The surface that the binder covers on its target, an ACB domain-containing protein from leotiomyceta, combines helix and loop. It offers a hydrophobic patch bordered by charged side chains, with a polar stretch nearby. The binder is a helical minibinder of 77 residues.

Target sequence, possibly a single domain of the protein: MPSAAFKKATEDSRKIKAKPGNDELLEMYGLYKVANGEDISKSTQPGMFDLKGKAKFKAWQKEADAKTTPAAAEKKYVDLVESLKSKYGYDANKVPEALGERN

Starting binder: SDEYVNRLVNEFEEQVKIYDRVRKGLSKKQQKKALKLFTKIESYLQQPDDIKALKKAEKLLKKLKKLLKKYKKQVNQ

In silico complex, binder last:
């Protein structure tokens, strides 16, 4: 069961004012997958020439290879989102886009 | 820059979608020619911090766009 802090962080991440860099977004994605307890060995690998899917899968694999536990991933995710809010700005009134920016 | 890389990746993936729509109407030779370009461009775009690689990818992507525009017109006739 995801913690309340993690759930809040996932909501906050959609309200960051400026767009974070690609590496920061990929790190957030990898931590998100591990925090939710998803098993990368059971996932569908990205298709041929799916560059965005391959980058996301690689970021997830990095956390899995590091043996990051779901609990550790939650804490790292919360800390990362707080860092991004500080660096890029945060607007609690921002309406999150319905786009599939994350899985 | 992230903006430059993101633009090239978006354009590349747009061309993948075009290819998927037309590939069944192409000869094996035409498919091979397109896939060779896709493979080269993908390799360069996987080096997002290498500006020389990104410029090579952009040049090849222009060639790929032109090729697929021709193939798309052919298939739609």
């Amino acid at each position: 069961m995801p913690s309340a802090a993690f759930k809040k962080a996932t909501e906050d991440s959609r309200k960051i004012k400026a767009k974070p860099g690609n590496d920061e977004l990929l790190e957030m994605y990898g931590l998100y997958k591990v925090a939710n307890g998803e098993d990368i060995s059971k996932s569908t690998q990205p298709g041929m020439f799916d560059l965005k899917g391959k980058a996301k899968f690689k970021a997830w694999q990095k956390e899995a290879d590091a043996k990051t536990t779901p609990a550790a991933a939650e804490k790292k995710y919360v800390d990362l989102v707080e860092s991004l809010k500080s660096k890029y700005g945060y607007d609690a009134n921002k309406v999150p886009e319905a786009l599939g920016e994350r899985n | 820059s992230d903006e430059y890389v993101n633009r090239l990746v978006n354009e590349f993936e747009e061309q993948v979608k075009i290819y998927d729509r037309v590939r069944k109407g192409l000869s094996k030779k035409q498919q091979k020619k397109a896939l060779k370009l896709f493979t080269k461009i993908e390799s360069y775009l996987q080096q997002p911090d290498d500006i020389k690689a990104l410029k090579k990818a952009e040049k090849l992507l222009k060639k790929l766009k032109k090729l697929l525009k021709k193939y798309k017109k052919q298939v739609n006739q």

On the target, Phe49 and Leu51 form the hydrophobic patch, with Met48, Asp50, Lys52 and Lys54 around them. The polar stretch includes Lys19, Gly21, Asn22 and Asp23. The binder meets this surface with its first two helices.

Each round mutates the parent sequence, meaning the best design so far, and is compared with it. All structures and outcomes here are computed rather than measured, and real binding may differ.

## Round 1: F38I

It would seem that F38I leaves predicted affinity for the target far lower. Binder Phe38, in helix 2, rests against target Phe49, whereas the variant has no reliable bound arrangement. Isoleucine is also hydrophobic, but it is shorter and branches near the backbone, so its shape probably suits this spot poorly.

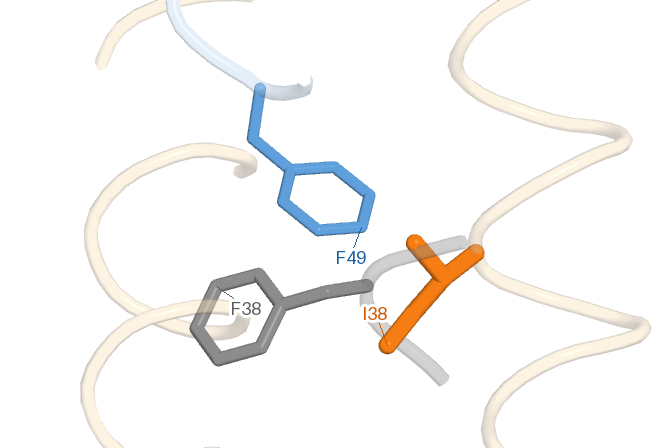
F38I beside target Phe49, with the old side chain in gray, the new one in orange and the target in blue. Only one of the repeated predictions is pictured each time, with dashes for its possible hydrogen bonds; the discussion ignores those that don't recur across predictions.

## Round 2: Q46M

With Q46M in place, the binder is expected to bind about as before. In helix 2, Gln46 lies against target Leu51, and methionine reaches target Lys54 as well. However, binder Glu13 loses its hydrogen bond to the Leu51 backbone, and binder Asp49 comes near the similarly charged target Asp23. These changes may cancel, and the mutation is not kept.

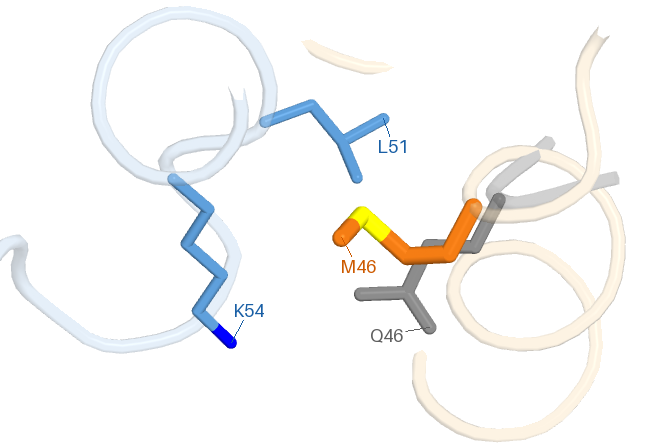
Q46M with target Leu51 and Lys54.

## Round 3: N6Y

The model says N6Y greatly weakens the interface. Asn6, in binder helix 1, hydrogen bonds to target Asn22, and with tyrosine the binder cannot be placed with confidence. The bulky ring plausibly fails to reproduce a bond made by a short amide.

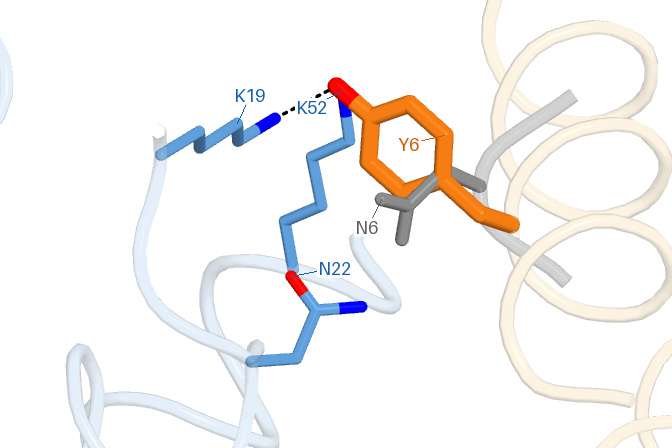
N6Y with target Lys19, Asn22 and Lys52.

## Round 4: V16M and L45F

After V16M and L45F, the binder is predicted to bind far more loosely. Val16 in helix 1 only grazes target Phe49, while Leu45 in helix 2 sits against target Leu51. The variant has no dependable binding geometry. Both replacements are larger, so crowding is possible, but neither can be blamed alone.

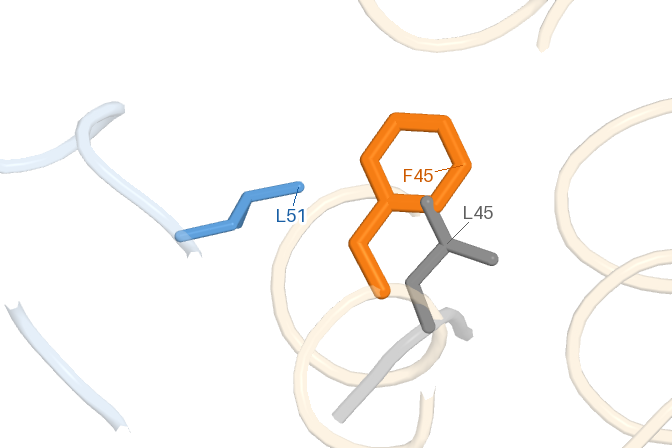
L45F beside target Leu51.

## Round 5: E13K

It would seem that E13K leaves computed affinity much lower. Glu13, in binder helix 1, lies near the negative target Asp50, so reversing its charge might look helpful. Yet it also leans on target Lys52 and hydrogen bonds to the backbone of Leu51 and Lys52. A lysine side chain cannot accept such bonds, which may explain why no convincing complex emerges.

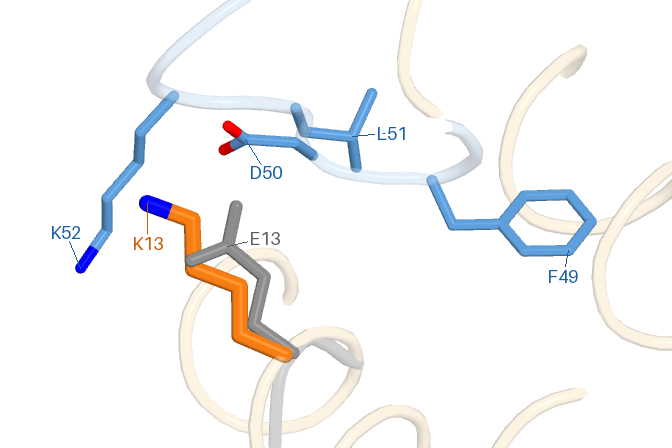
E13K laid onto the parent's pose, with target Phe49, Asp50, Leu51 and Lys52.

## Round 6: D49H

Once D49H is made, the binder is expected to bind more tightly. Asp49, in a binder loop, has no consistent contact with the target, but histidine hydrogen bonds to target Asp23. A hydrogen bond donor presumably suits this acidic neighbour better than another acid does. D49H joins the parent sequence.

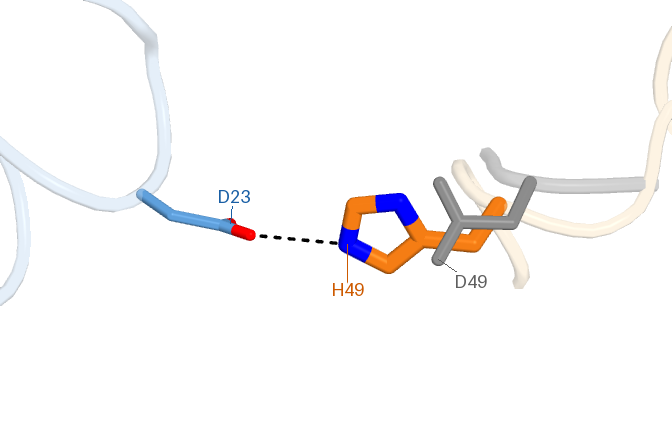
D49H beside target Asp23.

## Round 7: F38Y

The model says F38Y weakens the interface. Tyrosine still meets target Phe49, but binder Glu13 loses a salt bridge to target Lys52, binder Glu42 loses a hydrogen bond to the Phe49 backbone, and binder Gln46 leaves target Leu51. Accommodating the added hydroxyl may shift the helices.

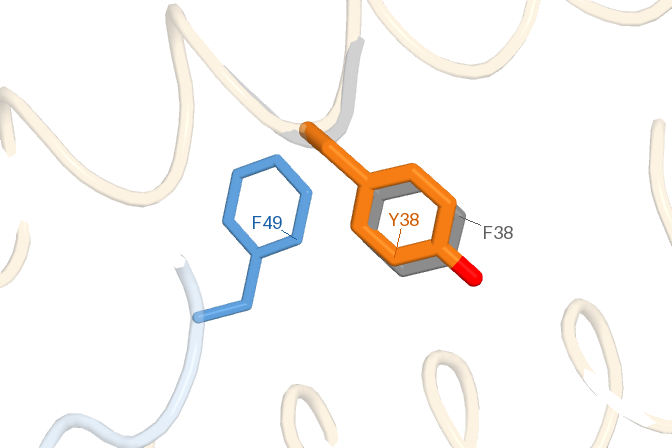
F38Y beside target Phe49.

## Round 8: D50N

After D50N, the binder is predicted to bind much as before. Neither aspartate nor asparagine at this binder loop position engages the target steadily, so removing the charge probably matters little. The parent sequence retains its Asp50.

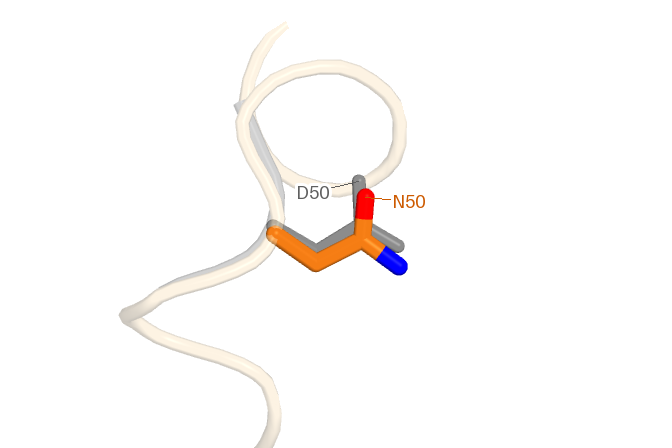
D50N on the binder, with no target residue near enough to draw.

## Round 9: F12Y

It would seem that F12Y leaves modelled affinity lower. Either ring, projecting from helix 1, contacts target Phe49 and Leu51. With tyrosine, though, binder Glu42 loses its packing and backbone hydrogen bond with Phe49, and binder Gln46 parts from Leu51. A polar hydroxyl may be hard to fit against this hydrophobic patch.

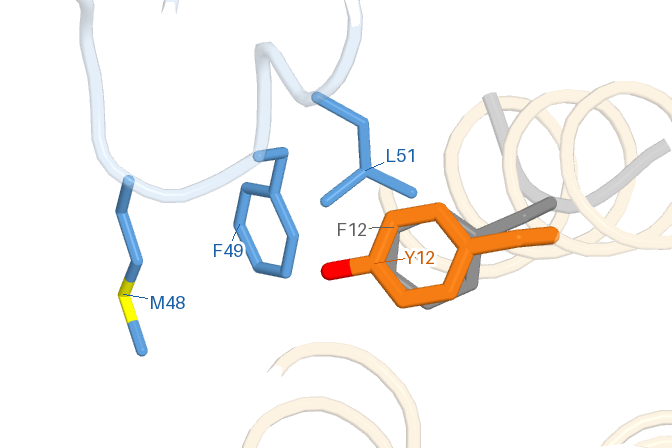
F12Y with target Met48, Phe49 and Leu51.

## Round 10: F38M

With F38M in place, the binder is expected to hold the target more tightly. Methionine lies against target Phe49 just as phenylalanine does, so the contacts alone do not explain the gain. Its flexible, unbranched chain may adapt better to the target's ring. F38M joins D49H in the parent sequence.

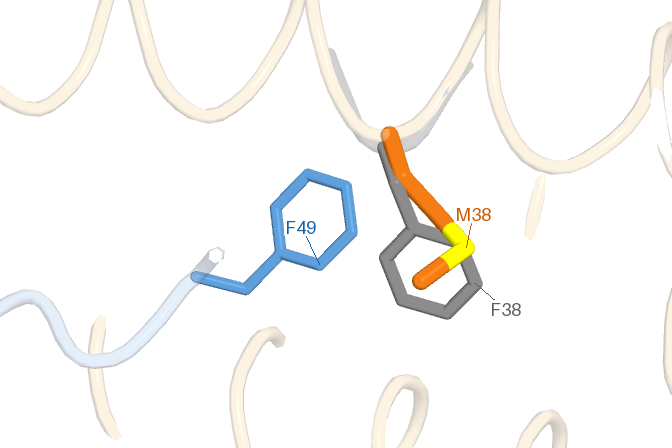
F38M beside target Phe49.

## Round 11: D2S

The model says D2S sharply weakens the interface. Asp2, at the start of binder helix 1, rests on target Asn22 and hydrogen bonds to its backbone. Serine merely brushes target Gly21 and Asn22. Shorter and uncharged, it seems unable to secure this end of the helix.

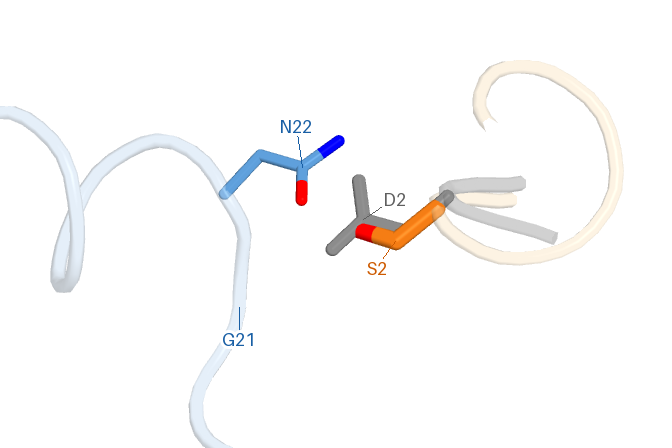
D2S with target Gly21 and Asn22.

## Round 12: M38I

After M38I, the binder is predicted to bind much more loosely. Isoleucine keeps the contact with target Phe49, but binder Gln46 comes away from target Leu51. As in round 1, branching near the backbone appears to fit badly, even in a hydrophobic residue.

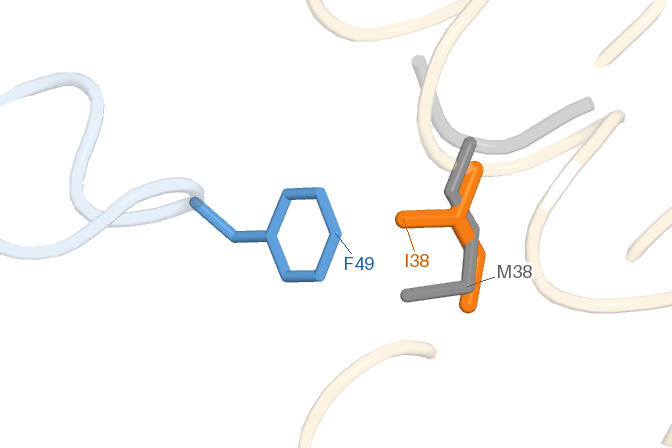
M38I beside target Phe49.

## Round 13: L45V

It would seem that L45V leaves predicted affinity lower. Valine in helix 2 still touches target Leu51, but the adjacent binder Gln46 no longer does. Leucine's greater reach probably fills the space around Leu51 better.

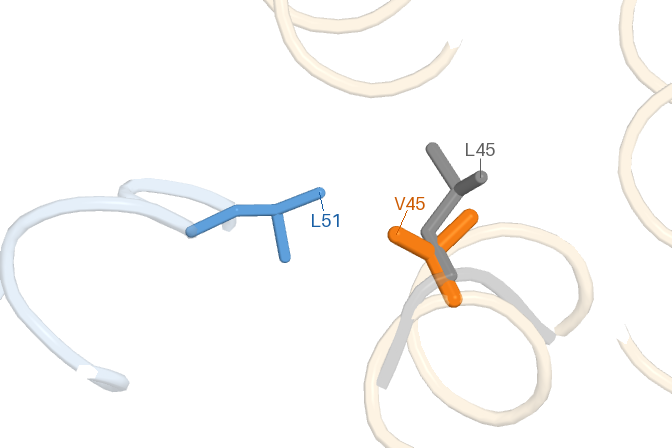
L45V beside target Leu51.

## Round 14: E13D and Q46N

Once E13D and Q46N are made, the binder is expected to bind more loosely. Each mutation preserves a functional group but shortens its side chain by one carbon. Binder Asp13 lacks glutamate's packing and salt bridge with target Lys52, and binder Asn46 scarcely reaches target Leu51. Lost length is the likely cause, though the two effects cannot be separated.

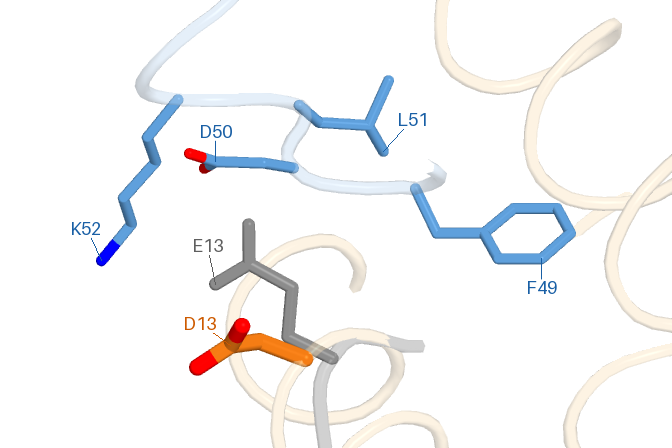
E13D with target Phe49, Asp50, Leu51 and Lys52.

## Round 15: M38R

The model says M38R severely weakens the interface. Binder Met38 offers target Phe49 a nonpolar surface, while the arginine variant has no trustworthy placement on the target. Burying a long, charged side chain here is probably costly.

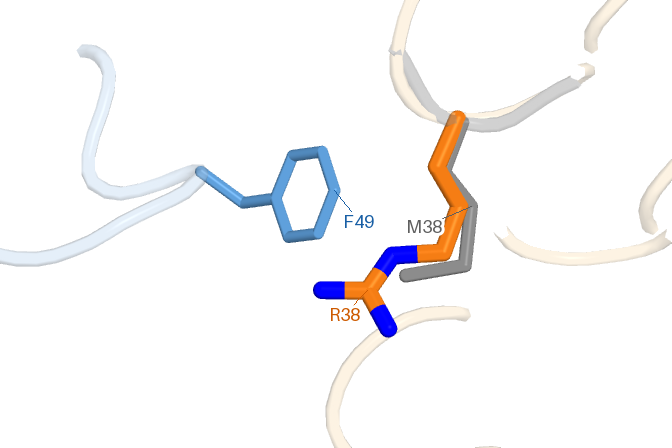
M38R laid onto the parent's pose, beside target Phe49.

## Round 16: R23K and E42A

After R23K and E42A, the binder is predicted to bind tighter. Position 23 in binder helix 1 makes no lasting target contact as either residue. In helix 2, Ala42 still touches target Phe49 but gives up glutamate's hydrogen bond to that residue's backbone, its packing on target Leu51 and its salt bridge with target Lys54.

These losses do not explain an improvement. Alanine favors helices and avoids placing a charge beside the hydrophobic patch, which may compensate, but neither mutation is tested alone. Both enter the parent sequence.

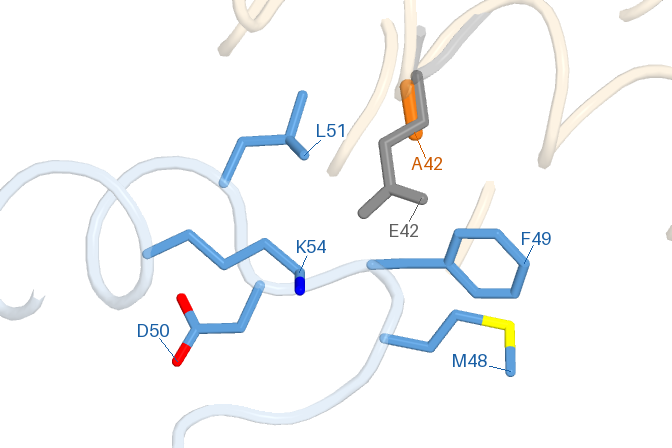
E42A with target Met48, Phe49, Asp50, Leu51 and Lys54.

## Round 17: M38W

It would seem that M38W leaves computed affinity far lower. Tryptophan, like methionine, contacts target Phe49, but binder Gln46 loses touch with target Leu51. The large, rigid ring system may push helix 2 out of position, and the parent sequence keeps Met38.

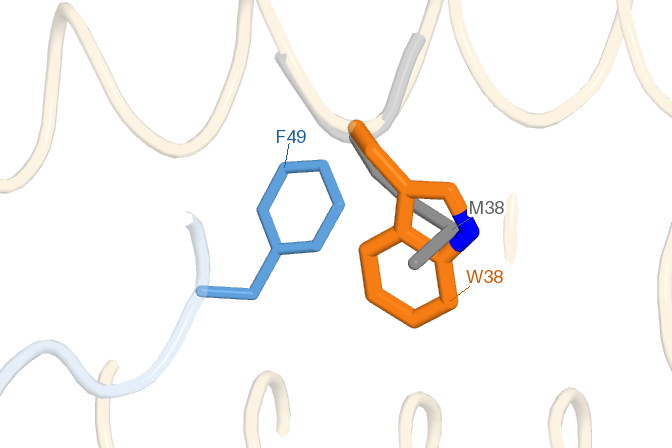
M38W beside target Phe49.

## What this target wants from a binder

The best design is the variant from round 16, carrying R23K, F38M, E42A and D49H. It is predicted to bind far better than the starting binder, and its interface is modelled with confidence.

Final binder: SDEYVNRLVNEFEEQVKIYDRVKKGLSKKQQKKALKLMTKIASYLQQPHDIKALKKAEKLLKKLKKLLKKYKKQVNQ

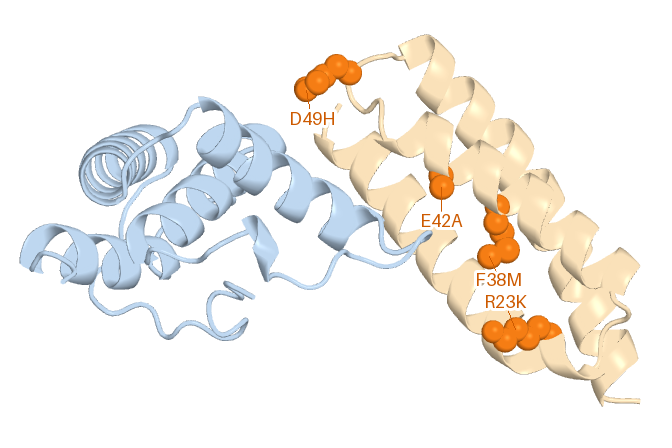
The final complex, with the target in pale blue, the binder in pale orange and side chains that differ from the start as orange spheres.

The predictions favor a closely fitted, largely nonpolar face over the target's hydrophobic patch. Binder Phe12, Val16, Leu35, Met38 and Ala42 surround target Phe49, while binder Val9, Phe12, Leu45 and Gln46 cover target Leu51. Position 38 does best with flexible methionine, followed by phenylalanine. Position 12 prefers phenylalanine to tyrosine, position 45 prefers leucine to valine, and position 46 tolerates methionine. Alanine at 42 is supported only together with R23K.

Around this core, they favor polar groups that reach their partners. Binder Asp2 and Asn6 hydrogen bond to target Asn22, binder His49 to target Asp23, and binder Asn10 to target Lys52. Binder Glu13 engages both the charge of Lys52 and the neighbouring target backbone.

The predictions disfavor isoleucine, tyrosine, tryptophan or arginine at binder position 38, serine at 2, a bulky tyrosine at 6, charge reversal at 13, shortening 13 and 46 together, and enlarging 16 and 45 together. On this surface, a side chain appears to need suitable length and shape as much as suitable chemistry.